Designing a nanobody against a DUF2203 domain-containing protein

A binder for this site on the DUF2203 domain-containing protein from Planctomycetia had to cover a largely helical patch of leucine, alanine and isoleucine while accommodating the charged side chains around it. Burying nonpolar surface is generally favorable, but taking water away from a charge is costly unless a partner replaces it.

Target sequence: MNSPATPNKKYFTPEEANRTLPLVRAIVKDIVSLAGDLDRRRERLESVRKKVSSRRERDRDDPYEEEVRQMEQELKQDDRRLDEYRHELTSLGAELKDEYVGLVDFRSRMEDRDVYLCWKLGEEEIGFWHELEAGVAGRVSLLEESVAGPDSDLEGEPEA

Starting nanobody: QVQLVESGGGLAKPGGSLRLSCVATGTIYLIKLMGWYRQAPGKDRELVAEISLFLKTNYADSVKGRFTISRDDAKNAVYLQMSDLKSEDTAVYYCNISLYIYTGGRTRLYDYWGQGTRVTVSS

Co-folded model of the target and the binder:
Amino acid sequence: MNSPATPNKKYFTPEEANRTLPLVRAIVKDIVSLAGDLDRRRERLESVRKKVSSRRERDRDDPYEEEVRQMEQELKQDDRRLDEYRHELTSLGAELKDEYVGLVDFRSRMEDRDVYLCWKLGEEEIGFWHELEAGVAGRVSLLEESVAGPDSDLEGEPEA
Amino acid sequence: QVQLVESGGGLAKPGGSLRLSCVATGTIYLIKLMGWYRQAPGKDRELVAEISLFLKTNYADSVKGRFTISRDDAKNAVYLQMSDLKSEDTAVYYCNISLYIYTGGRTRLYDYWGQGTRVTVSS
């Protein structure tokens, strides 16, 4: 069943999506690096918090309490920076689907339905698409779909 | 670090044609918007034409149907094909490029301007 285009949503051709890649790639590389680093630091914070919470009250400055305070502030700063990266990416019309491997979708149309153009950090160009619900596991090469050939033959000439 | 080099201006007769070119050099991630402005003596600078990253164009009413803007991202260049020139088109034409600079984890949008190329339309 055909679905209408979503109003006010940017739809990309593969060429349009490829034009954004120099900047998208740079942002996604930073996202992947920071997201991974934040996960490791959250795990460390939980370990340090367990030590602080298992210690009874102390009469002096506790080096673990200072470490927790410092780690929390640094994590808050970097969480904000990660949100800024996500915003920069969204402002280009790209949709981040996995920040740990750098998976990005661009909304597109094939004939009369919505699909995603799919790109992952490390790929040189937009080479794949998938149905909205299929995700990366269901992605299909654009080269195979481009062999099918479109049948658009309207010229759109003005009538005057 | 980014510099714009304009060319293609000069003298034309009414009804004639000129093609303006502007090439950006330097480290460029992505050019969001490219355009041409003009300034006639004693007047404010005005938009003539602009073209977005996704090839959407916008033209001043006074030039619609006569001027065509295009961009070539491989060369970081923007062109203005001017046809059916009129004496009212006499002005200094300026290239304007808005581009992203990504550094320190932030994307910033900067505008760059060319020095201008003179177009004179007279009989």
């Amino acid at each position: 069943m055909n679905s209408p285009a979503t109003p006010n949503k940017k739809y990309f051709t593969p060429e349009e999506a490829n034009r954004t890649l120099p900047l998208v790639r740079a942002i996604v590389k930073d996202i992947v690096s920071l997201a991974g680093d934040l996960d490791r630091r959250r795990e460390r914070l939980e370990s340090v918090r367990k030590k602080v919470s298992s210690r009874r009250e102390r009469d002096r400055d506790d080096p673990y309490e200072e470490e927790v305070r410092q780690m929390e502030q640094e994590l808050k700063q970097d969480d904000r920076r990660l949100d800024e990266y996500r915003h920069e990416l969204t402002s280009l019309g790209a949709e981040l689907k996995d920040e740990y491997v750098g998976l990005v979708d661009f909304r597109s149309r094939m004939e009369d339905r919505d699909v995603y153009l799919c790109w992952k950090l490390g790929e040189e160009e937009i080479g794949f698409w998938h149905e909205l619900e299929a995700g990366v596991a269901g992605r299909v090469s654009l080269l195979e779909e481009s062999v099918a050939g479109p049948d658009s033959d309207l010229e759109g000439e003005p009538e005057a | 670090q980014v510099q714009l080099v304009e060319s293609g201006g000069g003298l034309a007769k009414p009804g004639g044609s000129l093609r303006l070119s502007c090439v950006a050099t330097g480290t460029i991630y992505l050019i969001k918007l490219m355009g041409w402005y003009r300034q006639a003596p004693g007047k404010d600078r005005e938009l003539v034409a602009e073209i977005s990253l996704f090839l959407k164009t916008n033209y001043a009413d006074s030039v619609k149907g006569r001027f065509t803007i295009s961009r070539d991202d491989a060369k970081n260049a923007v062109y203005l094909q001017m046809s059916d020139l009129k004496s009212e088109d006499t002005a200094v034409y300026y290239c304007n490029i808005s581009l992203y600079i990504y550094t320190g984890g932030r994307t910033r949008l900067y505008d760059y301007w060319g020095q201008g190329t003179r177009v004179t339309v007279s009989s």

All structures and outcomes here were computed predictions, with no experimental check.

In the starting model, the nanobody's CDR1 loop laid Y29 against target A26, and L30 against target T20 and L23. In CDR2, L53 and L55 touched target R19, which also formed a salt bridge with framework D73, while F54 lay against a neighboring patch. CDR3 extended from target L23 to the acidic target residues D30, E84 and E88.

All substitutions were in the nanobody. Each mutant was built on and compared with the reference, meaning the best design up to that point.

1. R106H, in CDR3, ranked worse than the starting design. The arginine had formed a salt bridge with target E84, and with histidine the nanobody could not be placed reliably. Histidine is shorter and mostly uncharged at neutral pH, so loss of the ion pair was a likely cause.

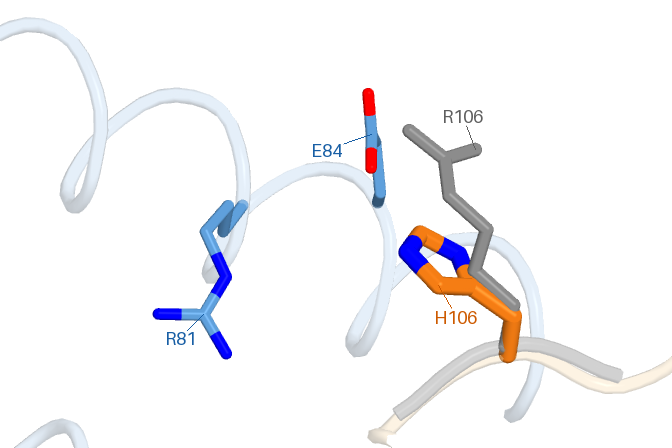
R106H beside target R81 and E84, with the old side chain in gray, the new one in orange and target residues in blue. In every panel, a dashed line is a polar contact in that particular model; a bond that most other predictions lack is treated as absent in the text.

2. G104L/G105V, also in CDR3, gave a poorer predicted binder. G104 had made no consistent contact, G105 had only grazed target D30 and Y85, and the mutant's binding geometry was uncertain. Glycine permits tight turns and close approach, so the added bulk may have distorted or crowded the loop, though neither substitution was tested alone.

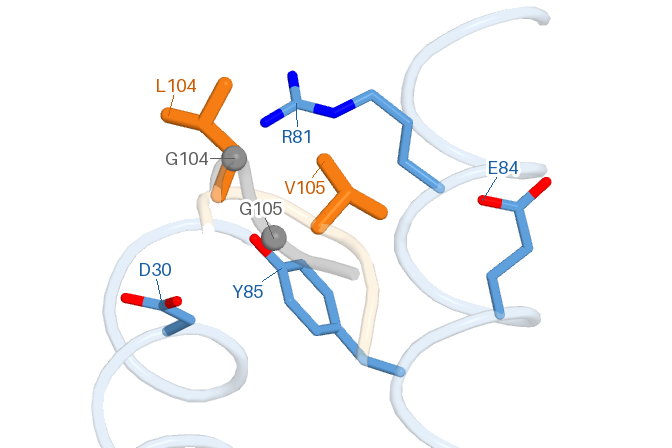
G104L/G105V with target D30, R81, E84 and Y85.

3. Y102N was predicted to weaken binding. This CDR3 tyrosine had lain across target L23, A26, I27 and D30, forming a hydrogen bond to D30. The mutant had no dependable pose. Asparagine can form hydrogen bonds too, but was probably too short to cover the nonpolar patch and reach the acid.

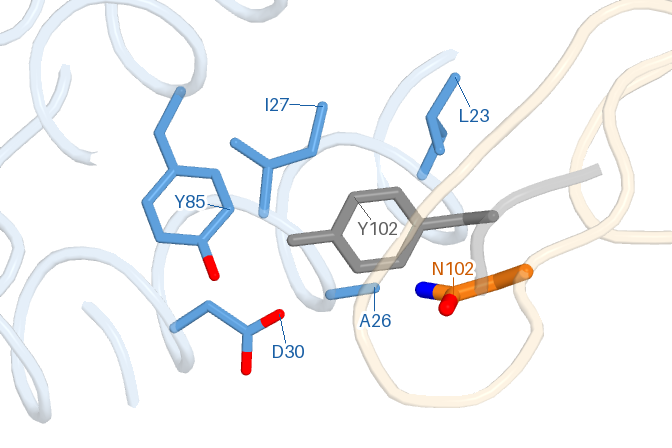
Y102N overlaid on the reference pose, with target L23, A26, I27 and D30.

4. With Y102M/T107H, the modelled interface deteriorated. The original CDR3 residues had made hydrogen bonds to target D30 and E88, respectively, and no clear arrangement emerged without them. Methionine cannot donate tyrosine's hydrogen bond, and histidine differs from threonine in reach and shape, so either could have been responsible.

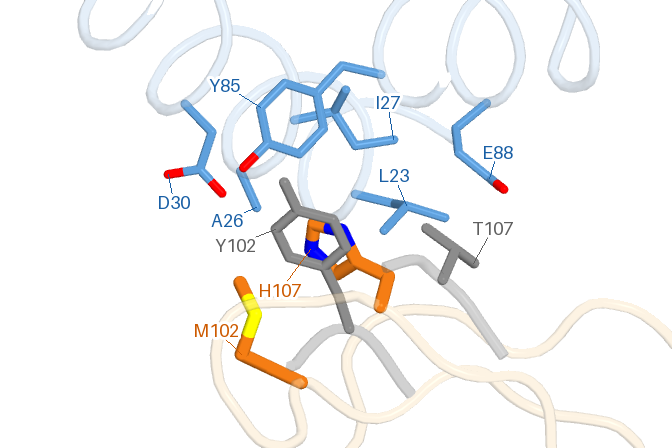
Y102M/T107H overlaid on the reference pose, with target L23, A26, I27, D30 and E88.

5. Y102R/G104I was a better predicted binder and became the reference. R102 kept the tyrosine's contacts with target A26 and I27 and formed salt bridges with both D30 and E88. It no longer lay against target L23, which nanobody T107 now touched. Arginine's long stem and charged tip plausibly suited a nonpolar patch bordered by acids. I104, like the glycine before it, made no lasting contact, but an effect on loop shape could not be excluded.

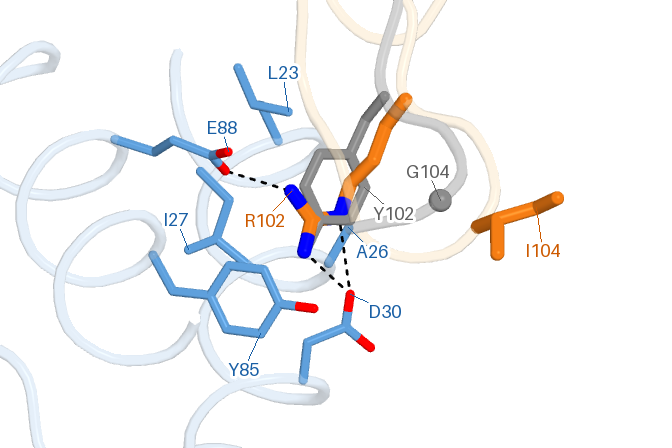
Y102R/G104I with target L23, A26, I27, D30 and E88.

6. F54N, in CDR2, ranked worse than the new reference. Phenylalanine had nestled against target K10, F12, E16 and T20, whereas asparagine only brushed K10 and E16. Nanobody L53 gained a backbone hydrogen bond to target R19, while nanobody Y100 lost contact with target L92. A small amide apparently could not replace the ring's broad surface.

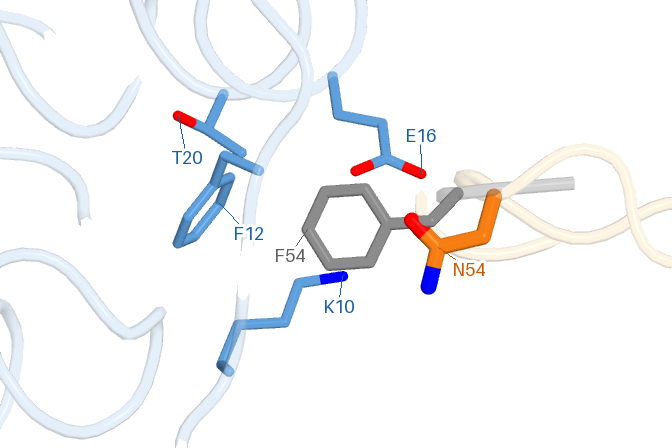
F54N with target K10, F12, E16 and T20.

7. L53W/Y100F made the modelled interface deteriorate sharply. L53 in CDR2 had rested on target R19, and Y100 in CDR3 on target L23 and L92. The mutant could not be positioned with confidence. Tryptophan may have been too bulky, or the tyrosine hydroxyl may have mattered, and the paired change left both possibilities open.

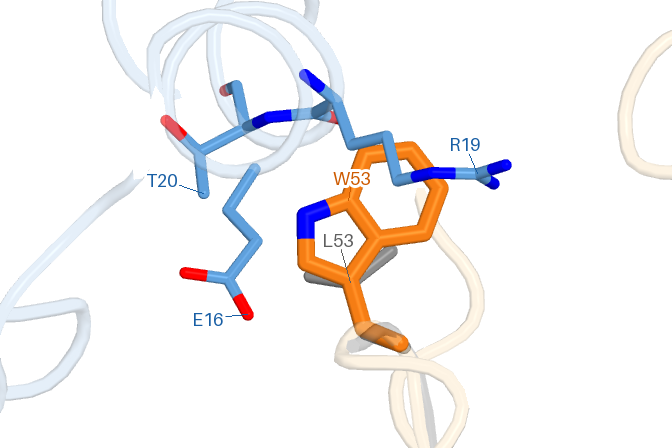
L53W overlaid on the reference pose, with target E16, R19 and T20.

8. Y29M, in CDR1, left the ranking about the same and was not adopted. Methionine preserved the tyrosine's contacts with target L23 and A26 and added P22. A flexible nonpolar chain seemed to serve as well as a ring, and the extra contact brought no evident advantage.

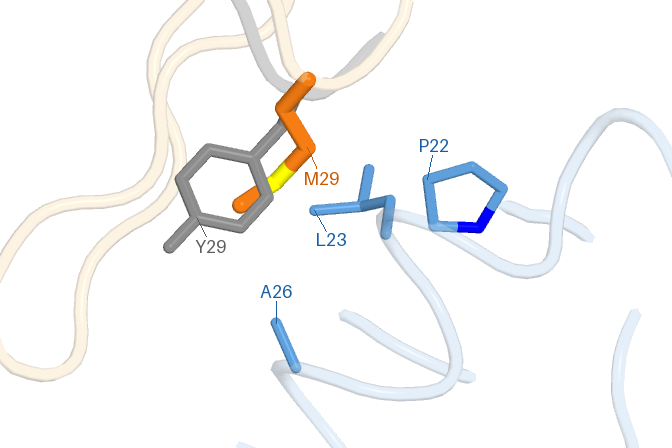
Y29M with target P22, L23 and A26.

9. Y110P made little difference to predicted binding, and the reference stayed. Neither residue at this CDR3 position engaged the target consistently. Nanobody R102 lost its contact with target A26, apparently at little cost.

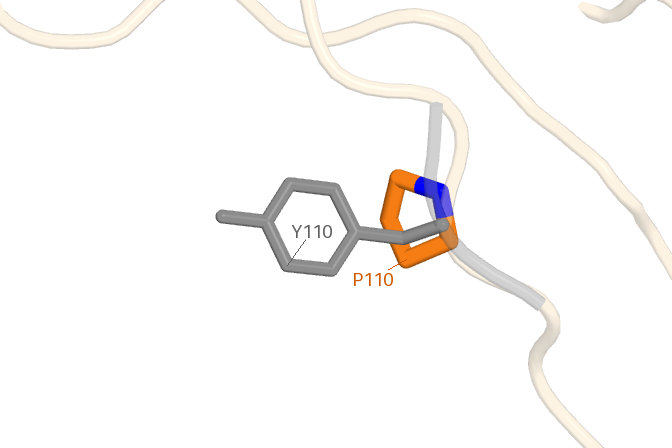
Y110P, with no target residue near enough to show.

10. F54N/G105I was a much poorer predicted binder. In the reference, F54 had covered target K10, F12, E16 and T20, and the backbone of G105 had formed a hydrogen bond to target Y85. The mutant's placement was unresolved. Because F54N alone had cost less, isoleucine probably added a penalty, perhaps by hindering the backbone's close approach.

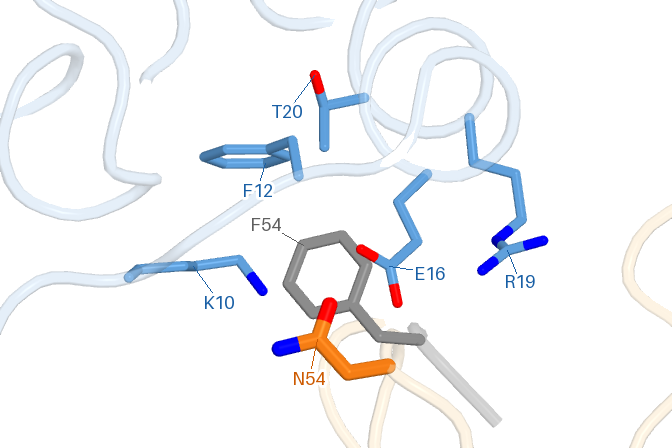
F54N with target K10, F12, E16, R19 and T20.

11. L53D was predicted to weaken binding greatly. Leucine had lain against target R19, and although aspartate might have been expected to pair with that arginine, no well-defined complex resulted. The position probably needed nonpolar packing, which a short carboxylate that favors water could not supply.

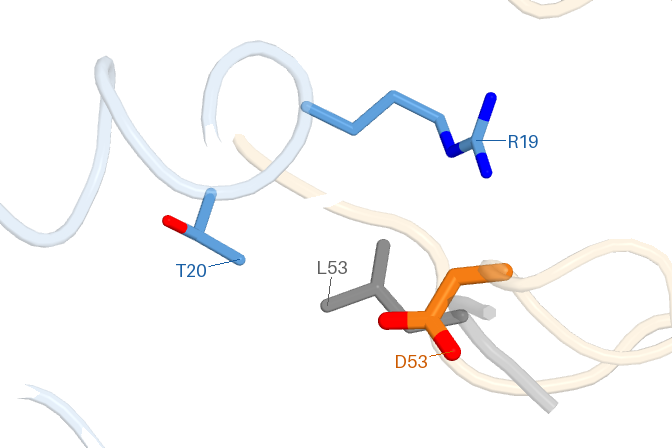
L53D with target R19 and T20.

12. L53R/G105D ranked far worse. It altered both the side chain resting on target R19 and the glycine bonded to target Y85, leaving no trustworthy pose. Arginine may have repelled R19, and aspartate may have strained CDR3 or been repelled by the target's acids. Their separate effects were unknown.

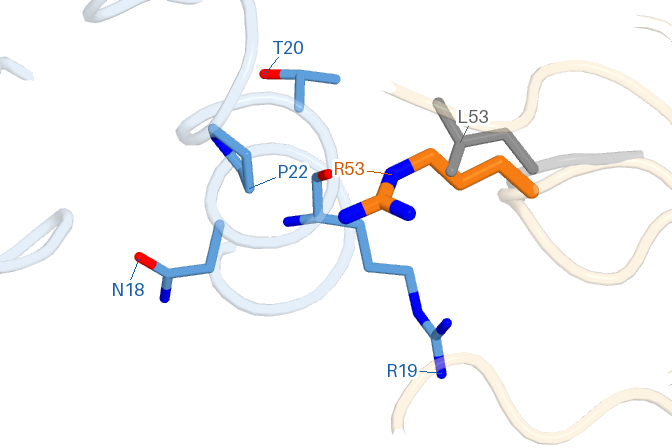
L53R overlaid on the reference pose, with target N18, R19, T20 and P22.

13. L30G, in CDR1, yielded a poorer predicted binder. Leucine had covered target T20 and L23, while glycine held no stable contact. Nanobody Y29 gained a hydrogen bond between its backbone and that of target L23, and nanobody Y100 lost target L92. The missing hydrophobic packing presumably outweighed the new bond.

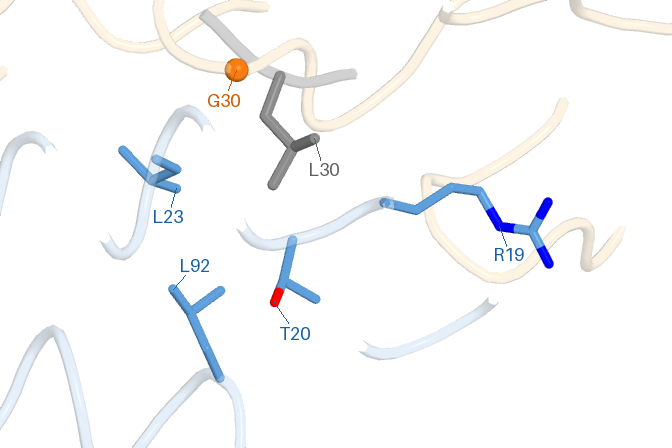
L30G with target R19, T20, L23 and L92.

14. L99A, in CDR3, ranked better and joined Y102R/G104I in the reference. Neither leucine nor alanine touched the target consistently. The only new interaction brought framework R71 near target R19, a normally unfavorable meeting of like charges, so the contacts did not explain the gain.

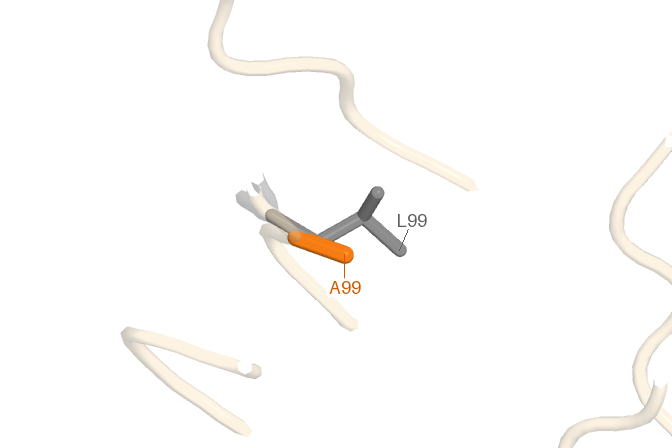
L99A, with no target residue near enough to show.

15. With Y29M/T103P, the modelled interface improved, and both substitutions were kept. M29 retained target L23 but gave up A26, while nanobody L30 shifted from target T20 to P22. In CDR3, position 103 had no regular target contact before or after, the G105 backbone bond to target Y85 appeared again, and R106 approached the like charge of target R81. Y29M alone had been neutral on an earlier reference, so proline may have helped by stiffening the loop, but T103P was never tested separately.

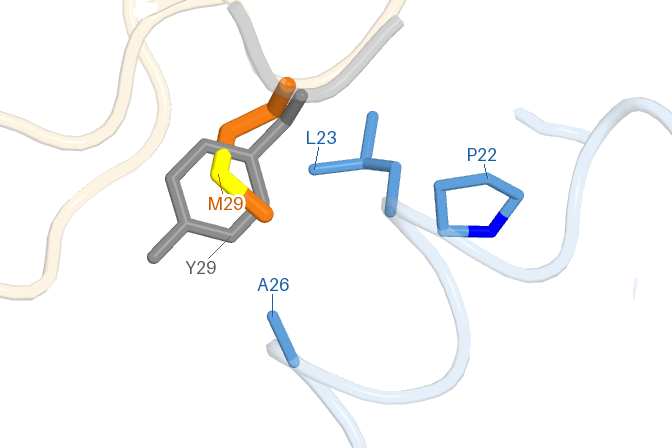
Y29M with target P22, L23 and A26.

The best design overall carried Y29M/L99A/Y102R/T103P/G104I. It ranked far better than the starting nanobody, and its interface was predicted with confidence.

Final sequence: QVQLVESGGGLAKPGGSLRLSCVATGTIMLIKLMGWYRQAPGKDRELVAEISLFLKTNYADSVKGRFTISRDDAKNAVYLQMSDLKSEDTAVYYCNISAYIRPIGRTRLYDYWGQGTRVTVSS

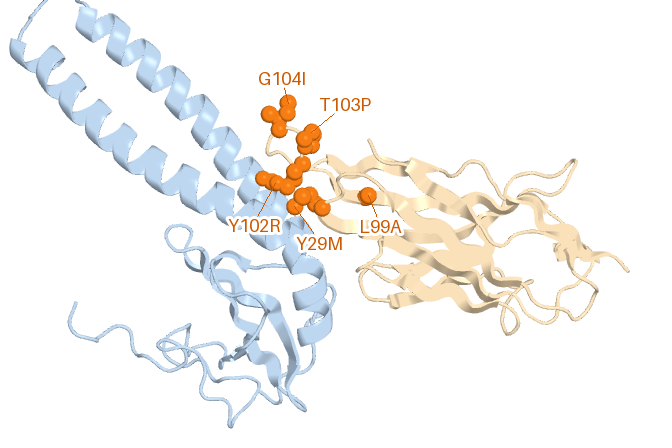
The whole final complex, with the target in pale blue, the nanobody in pale orange and side chains that differ from the start as orange spheres.

The predictions favored nonpolar cover around target L23, supplied by nanobody L30, Y100 and either methionine or tyrosine at 29. In CDR2 they favored leucine at 53 against target R19, and phenylalanine at 54 against target K10, F12, E16 and T20. In CDR3, the preferred arrangement paired R102 with target D30 and E88 and R106 with target E84, while G105 and T107 made hydrogen bonds to target Y85 and E88, respectively. Nanobody A99, P103 and I104 accompanied gains without steady contacts, suggesting that loop shape also counted.

The predictions argued against shortening the side chains at nanobody positions 30, 54, 102 and 106, and against aspartate at 53. Less directly, from paired substitutions, they also disfavored bulk or positive charge at 53 and replacing the glycine at 105.